# Editing a minibinder against a Bosea DUF3572 protein

The target is a DUF3572 domain-containing protein, or possibly one domain of it, from an unclassified Bosea. Its site is mostly helical and mixes hydrophobic with charged side chains.

Target: MTERVVVRVVSAGQVDAAERLAITALGWISADIDRIGGFIDRTGIRADRIRQAAGSRDFLLGVLEHVMSDEEWLLMPFCAVSKASPREVCEARDVLASPYRIKHGSAENLVPKILPRRGFS

Starting binder, 91 residues: MNKKTKKEREKERAEEMFRVMLEIGMAVMEQRPKRGDISEEELEELKKRFEARLERFAEEGNISEEYLRKFLRELSDNFDELKEKMKRRKQ

Structure prediction before any mutation:
Amino acid sequence: MTERVVVRVVSAGQVDAAERLAITALGWISADIDRIGGFIDRTGIRADRIRQAAGSRDFLLGVLEHVMSDEEWLLMPFCAVSKASPREVCEARDVLASPYRIKHGSAENLVPKILPRRGFS
Amino acid sequence: MNKKTKKEREKERAEEMFRVMLEIGMAVMEQRPKRGDISEEELEELKKRFEARLERFAEEGNISEEYLRKFLRELSDNFDELKEKMKRRKQ
Repeated sequence: MTERVVVRVVSAGQVDAAERLAITALGWISADIDRIGGFIDRTGIRADRIRQAAGSRDFLLGVLEHVMSDEEWLLMPFCAVSKASPREVCEARDVLASPYRIKHGSAENLVPKILPRRGFS
Repeated sequence: MNKKTKKEREKERAEEMFRVMLEIGMAVMEQRPKRGDISEEELEELKKRFEARLERFAEEGNISEEYLRKFLRELSDNFDELKEKMKRRKQ
């Protein structure tokens, strides 16, 4: 039995879909005061950084990680309203989190992975 | 060294949450059209629901009416500009 080496090959469309799901999650968080409070507490995000950050993969990764951090109060309710499955949310997080090659074959840049330990400062 | 009362800390937190809510709402309305993720009708509904949420939060005493009106005006101006950008992209 040979050990499998998994190379994550993602298309621009997969990245776009993952980012769209994260933006939907961000909007869902903003619709409820308790969800906003939890987002601030977990991520440490400052208000003056949000608009500039919202187009970035690193910020959107942090949004999905936040949603996944609490199955009962975040992940499952978000999946219910967004029609995404928990697996789809996890896959989107993985797409945004991993170094990857763009499917075109001409783009060999790896997207830097940022660890959102203390939020987006 | 200032000792903040519990009431002062609660007010500061409410203002922080309101500011974050403002910035997130504007960010979402800016980002979703760029990705073709939302129709103009859906964006209008999102704006209306966000406005209603902000008004309720302000009514509960967390945010001054004057501050709320300034944000709603800013939101309306940005929303009109965003709709113009969406129209030009479809031409």

All structures and outcomes here are model predictions, not experimental measurements. Each round edits the best binder so far, called the parent, which stays unless an edit beats it.

## Round 1: E30F

Q: E30, in the binder's first helix, forms a salt bridge with target R51. Does E30F make a better binder?

A: No, it is predicted to be poorer. F30 finds no steady partner, and binder A27 also leaves R51. The lost charge pairing probably outweighs small gains elsewhere.

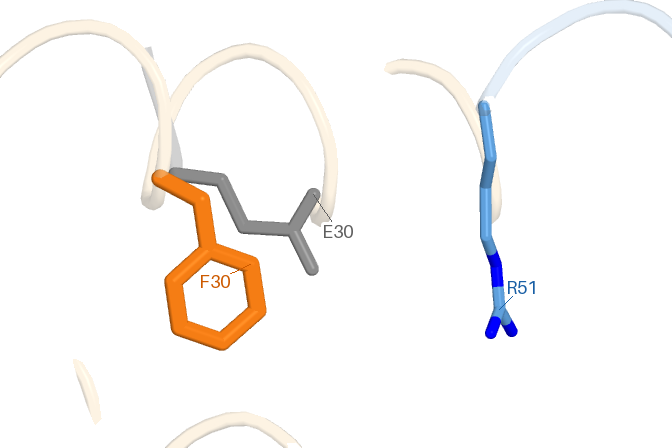
E30F beside target R51, with the old side chain gray, the new one orange and the target's residues blue. Throughout, dashed lines are the polar contacts of just the one model drawn; a bond that most other predictions lack is treated as absent in the text.

## Round 2: E16L and I24F

Q: In the same helix, E16 has no stable contact, while I24 sits against target L26, S30, F39 and I50. Do E16L and I24F leave affinity intact?

A: No, predicted affinity drops. L16 stays unengaged and F24 adds target I36, but binder R13 loses its salt bridge to target D41. The ring may push the helix out of place.

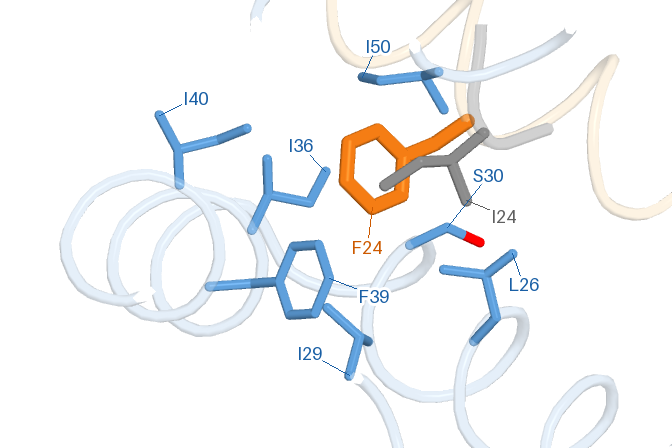
I24F among target L26, S30, I36, F39 and I50.

## Round 3: V28W

Q: First-helix V28 rests on target L26. What does V28W do to binding?

A: It weakens predicted binding. W28 trades L26 for target I23 and G27, suggesting that the indole is too large for valine's place.

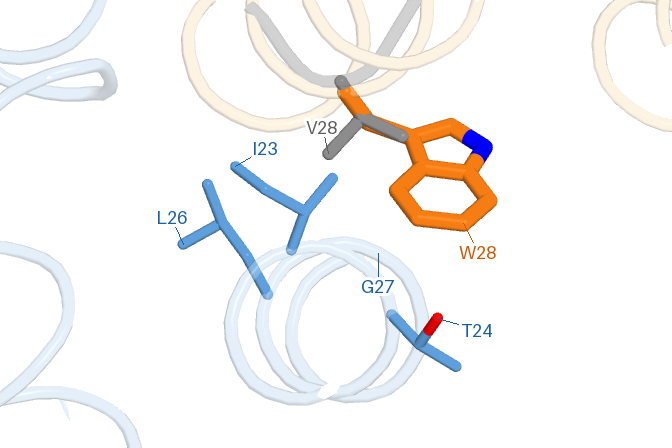
V28W near target I23, L26 and G27.

## Round 4: V20G and A27L

Q: On the first helix, V20 nestles among target I36, I40, A47 and I50, and A27 touches target R51. How do V20G and A27L affect recognition?

A: Predicted recognition suffers badly. L27 shifts to target L26, A54 and F59, while G20 hardly reaches valine's partners. Glycine likely leaves a hydrophobic gap and loosens the helix, though either edit could contribute.

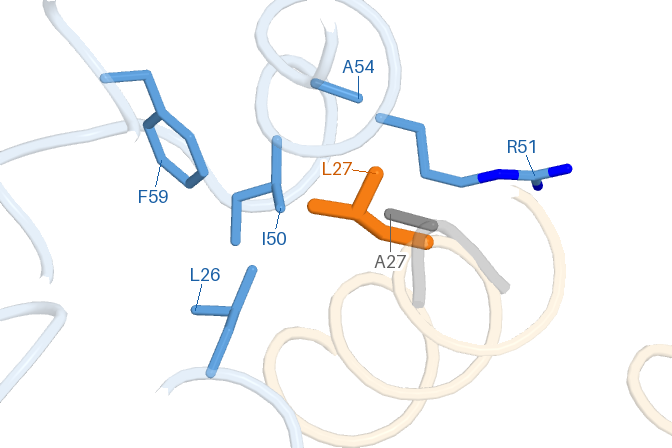
A27L with target L26, R51, A54 and F59.

## Round 5: R35D and D37W

Q: R35, ending the first helix, pairs with target E19 and touches target I23. Loop residue D37 pairs with target R20. Do R35D and D37W help the binder stick?

A: No, modelled binding is far worse. Both salt bridges vanish. W37 still lies against R20, but D35 only grazes target R118, plausibly because acidic E19 repels it.

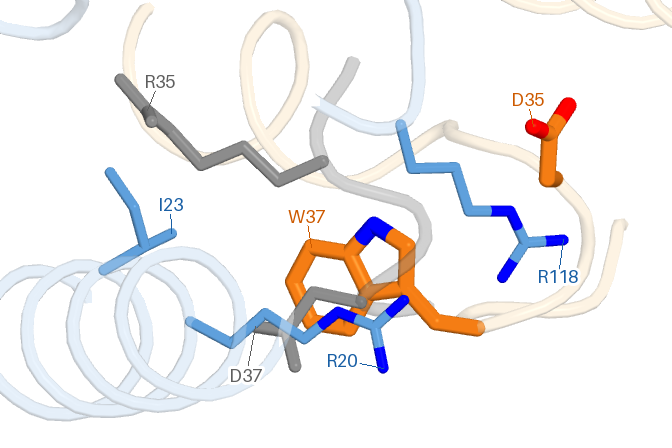
R35D and D37W with target R20, I23 and R118, the old binder laid onto the new pose.

## Round 6: E23L and M26R

Q: First-helix E23 lies against target A47, I50 and R51, and M26 also touches R51. With E23L and M26R, which way would binding move?

A: Sharply downward, the prediction says. L23 keeps A47 and I50, but binder positions 23, 26 and 27 all lose R51. Removing an acid and adding a base probably makes this face inhospitable to the target's arginine.

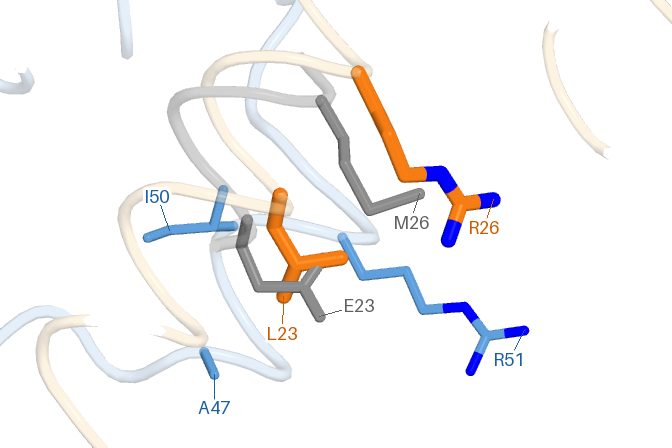
E23L and M26R near target A47, I50 and R51.

## Round 7: R13S and E23R

Q: R13, early in the first helix, bridges to target D41, and E23 lies by target R51. Do R13S and E23R make a better binder?

A: No, a far poorer one is predicted. No reliable bound arrangement emerges, so contacts cannot explain it. Serine cannot form the salt bridge, and R23 may repel R51.

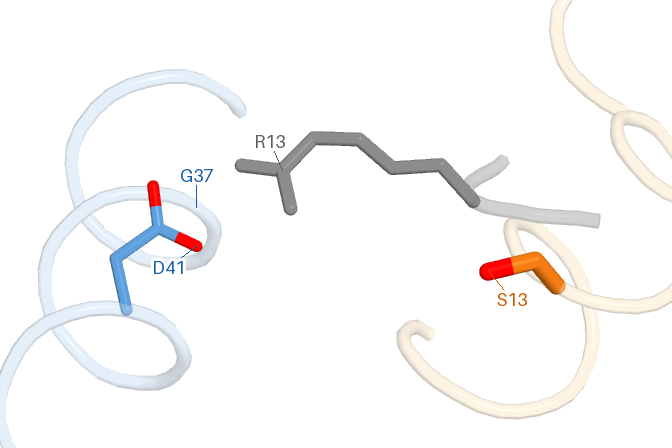
R13S near target G37 and D41, the variant laid onto the earlier design's pose.

## Round 8: R13L and R35V

Q: Binder R13 and R35 pair with target D41 and E19, respectively. Does affinity survive R13L and R35V?

A: No, computed affinity falls steeply. L13 holds no lasting contact. V35 touches target R20 and I23 and makes a backbone hydrogen bond to R20, apparently poor compensation for the lost salt bridges.

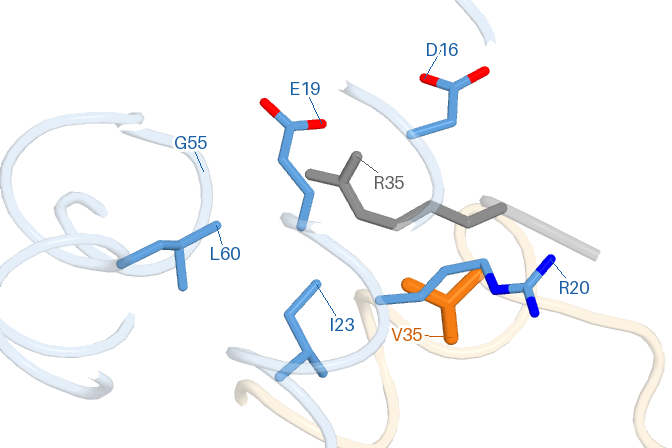
R35V near target E19, R20 and I23.

## Round 9: E16Y and E23R

Q: Binder E16 has no steady partner, while E23 meets target A47, I50 and R51. What do E16Y and E23R do to binding?

A: They greatly weaken predicted binding, and the placement is again too uncertain to read. Sharing E23R with round 7 points to repulsion from R51, although that edit is never tested alone.

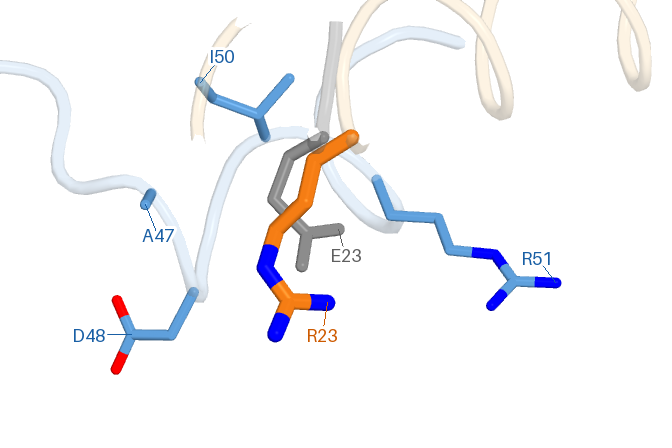
E23R near target A47, D48, I50 and R51.

## Round 10: Q31A

Q: Q31, late in the first helix, spans target I23 and A54. How does Q31A affect recognition?

A: Predicted recognition suffers. A31 keeps only I23, which binder R32 stops touching. Glutamine's length seems useful for reaching across the site.

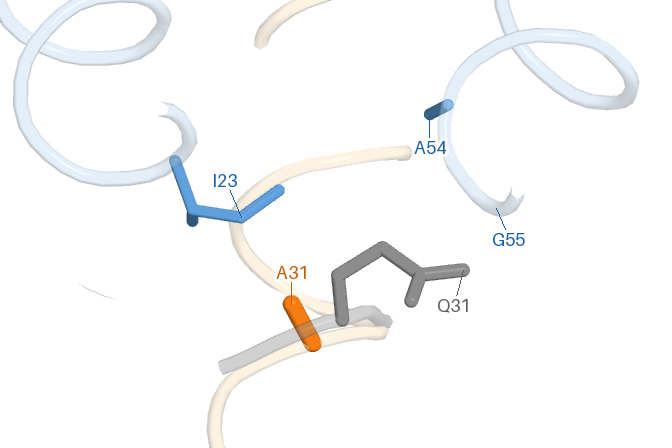
Q31A with target I23, A54 and G55.

## Round 11: M17L and I24L

Q: First-helix M17 covers target I33, I36 and G37, and I24 meets target L26, S30, F39 and I50. Do M17L and I24L help the binder stick?

A: Yes, predicted binding improves, making this the new parent. L17 touches target I33 and I40, while L24 exchanges F39 for I36. Leucine favors helices and may fit this hydrophobic surface better, but neither edit can take sole credit.

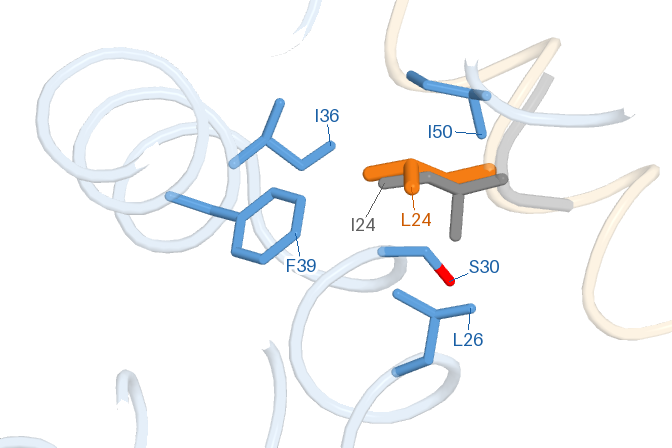
I24L among target L26, S30, I36, F39 and I50.

## Round 12: M21F and L24F

Q: First-helix M21 touches target I33 and I36, and L24 touches target L26, S30, I36 and I50. With M21F and L24F, which way would binding move?

A: Far downward, by prediction. F21 loses I33, while F24 adds target F39. As in round 2, a ring at 24 extends contact in a poorer design, hinting at crowding.

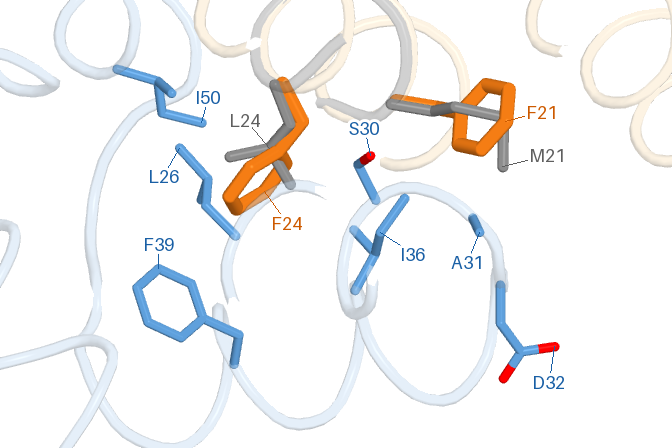
L24F and M21F with target L26, S30, I36, F39 and I50.

## Round 13: G25T and E30Y

Q: First-helix G25 just brushes target S30, and E30 pairs with target R51. Do G25T and E30Y make a better binder?

A: No, a much poorer one is expected. T25 still only brushes S30, and Y30 leans on R51 without a salt bridge. That loss echoes round 1, and branched threonine may also strain the helix.

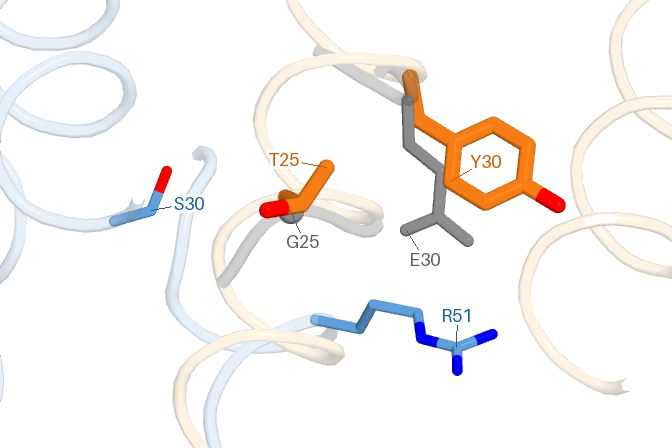
E30Y and G25T with target S30 and R51.

## Round 14: D37W and F50Y

Q: Loop residue D37 pairs with target R20, and second-helix F50 rests on target S30. Do D37W and F50Y leave affinity intact?

A: Predicted affinity actually increases, and this becomes the parent. W37 spreads over target D16, E19, R20 and I23, hydrogen bonding to D16, while Y50 hydrogen bonds to S30. Either or both may help. D37W also appears in round 5, which suggests R35D is the trouble there.

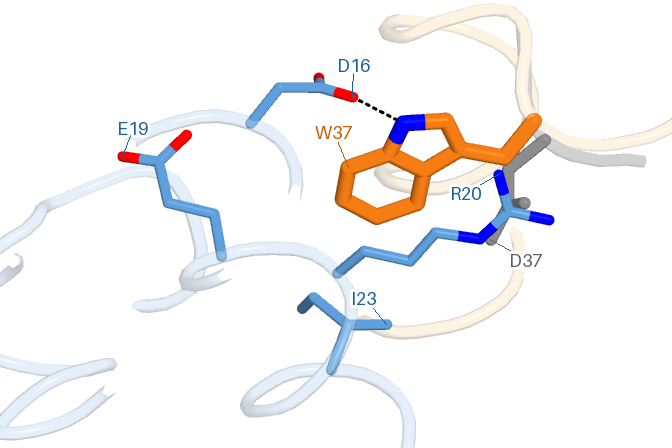
D37W against target D16, E19, R20 and I23.

## Round 15: E23Q and F57W

Q: In this parent, E23 touches target A47 and I50, and second-helix F57 touches target D32, I33 and I36. What do E23Q and F57W do to binding?

A: Nothing notable: predicted binding holds steady, and the parent stays. Q23 adds target R51, while W57 loses I36. Position 23 may not need a charge, though the edits could offset each other.

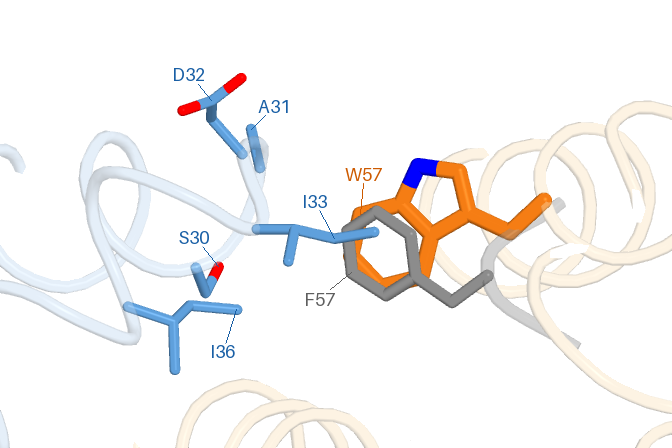
F57W near target D32, I33 and I36.

## Round 16: F71N

Q: F71, in the binder's third helix, makes no stable target contact. How does F71N affect recognition?

A: Predicted recognition improves, and the edit is kept. N71 has no steady partner either, although binder E16 now touches target I40. The contacts offer no clear explanation.

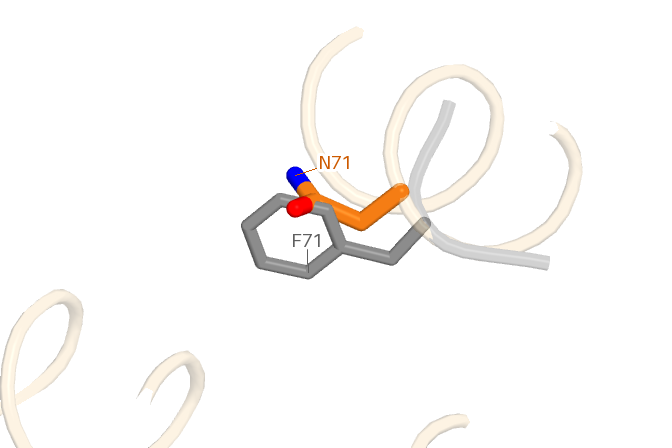
F71N, with no target residue close enough to be drawn.

## What this target wants

The best design carries M17L, I24L, D37W, F50Y and F71N. It is predicted to bind far better than the start, with a confidently modelled interface.

Final binder: MNKKTKKEREKERAEELFRVMLELGMAVMEQRPKRGWISEEELEELKKRYEARLERFAEEGNISEEYLRKNLRELSDNFDELKEKMKRRKQ

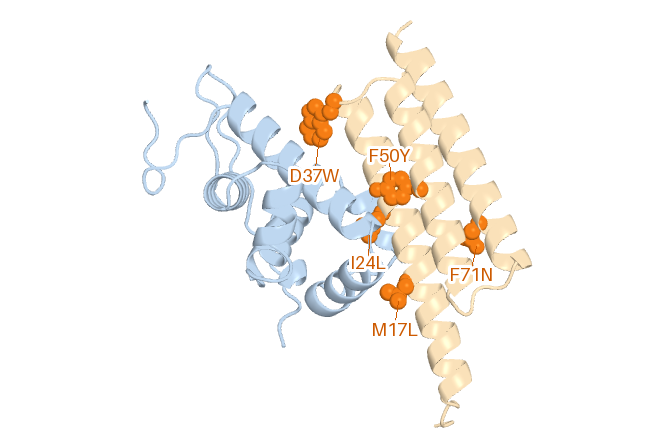
The whole final complex, target pale blue and binder pale orange, with side chains that differ from the start as orange spheres.

The predictions favor a first helix with moderately sized hydrophobic side chains, L17, V20, M21, L24 and V28, covering target L26, I33, I36, I40 and I50. Around that core they favor complementary charges: binder R13 for target D41, R35 for target E19, and E30 for target R51. Position 23, also beside R51, suits glutamate and appears to tolerate glutamine, while position 31 benefits from glutamine's reach. Loop W37 and second-helix Y50 are favored together, each offering a ring and a hydrogen bond.

The predictions discourage aromatics at binder positions 24, 28 and 30, glycine at 20, new arginines facing target R51, and removal of R13 or R35. Many of these edits are tested only in pairs, so their individual effects remain inferences.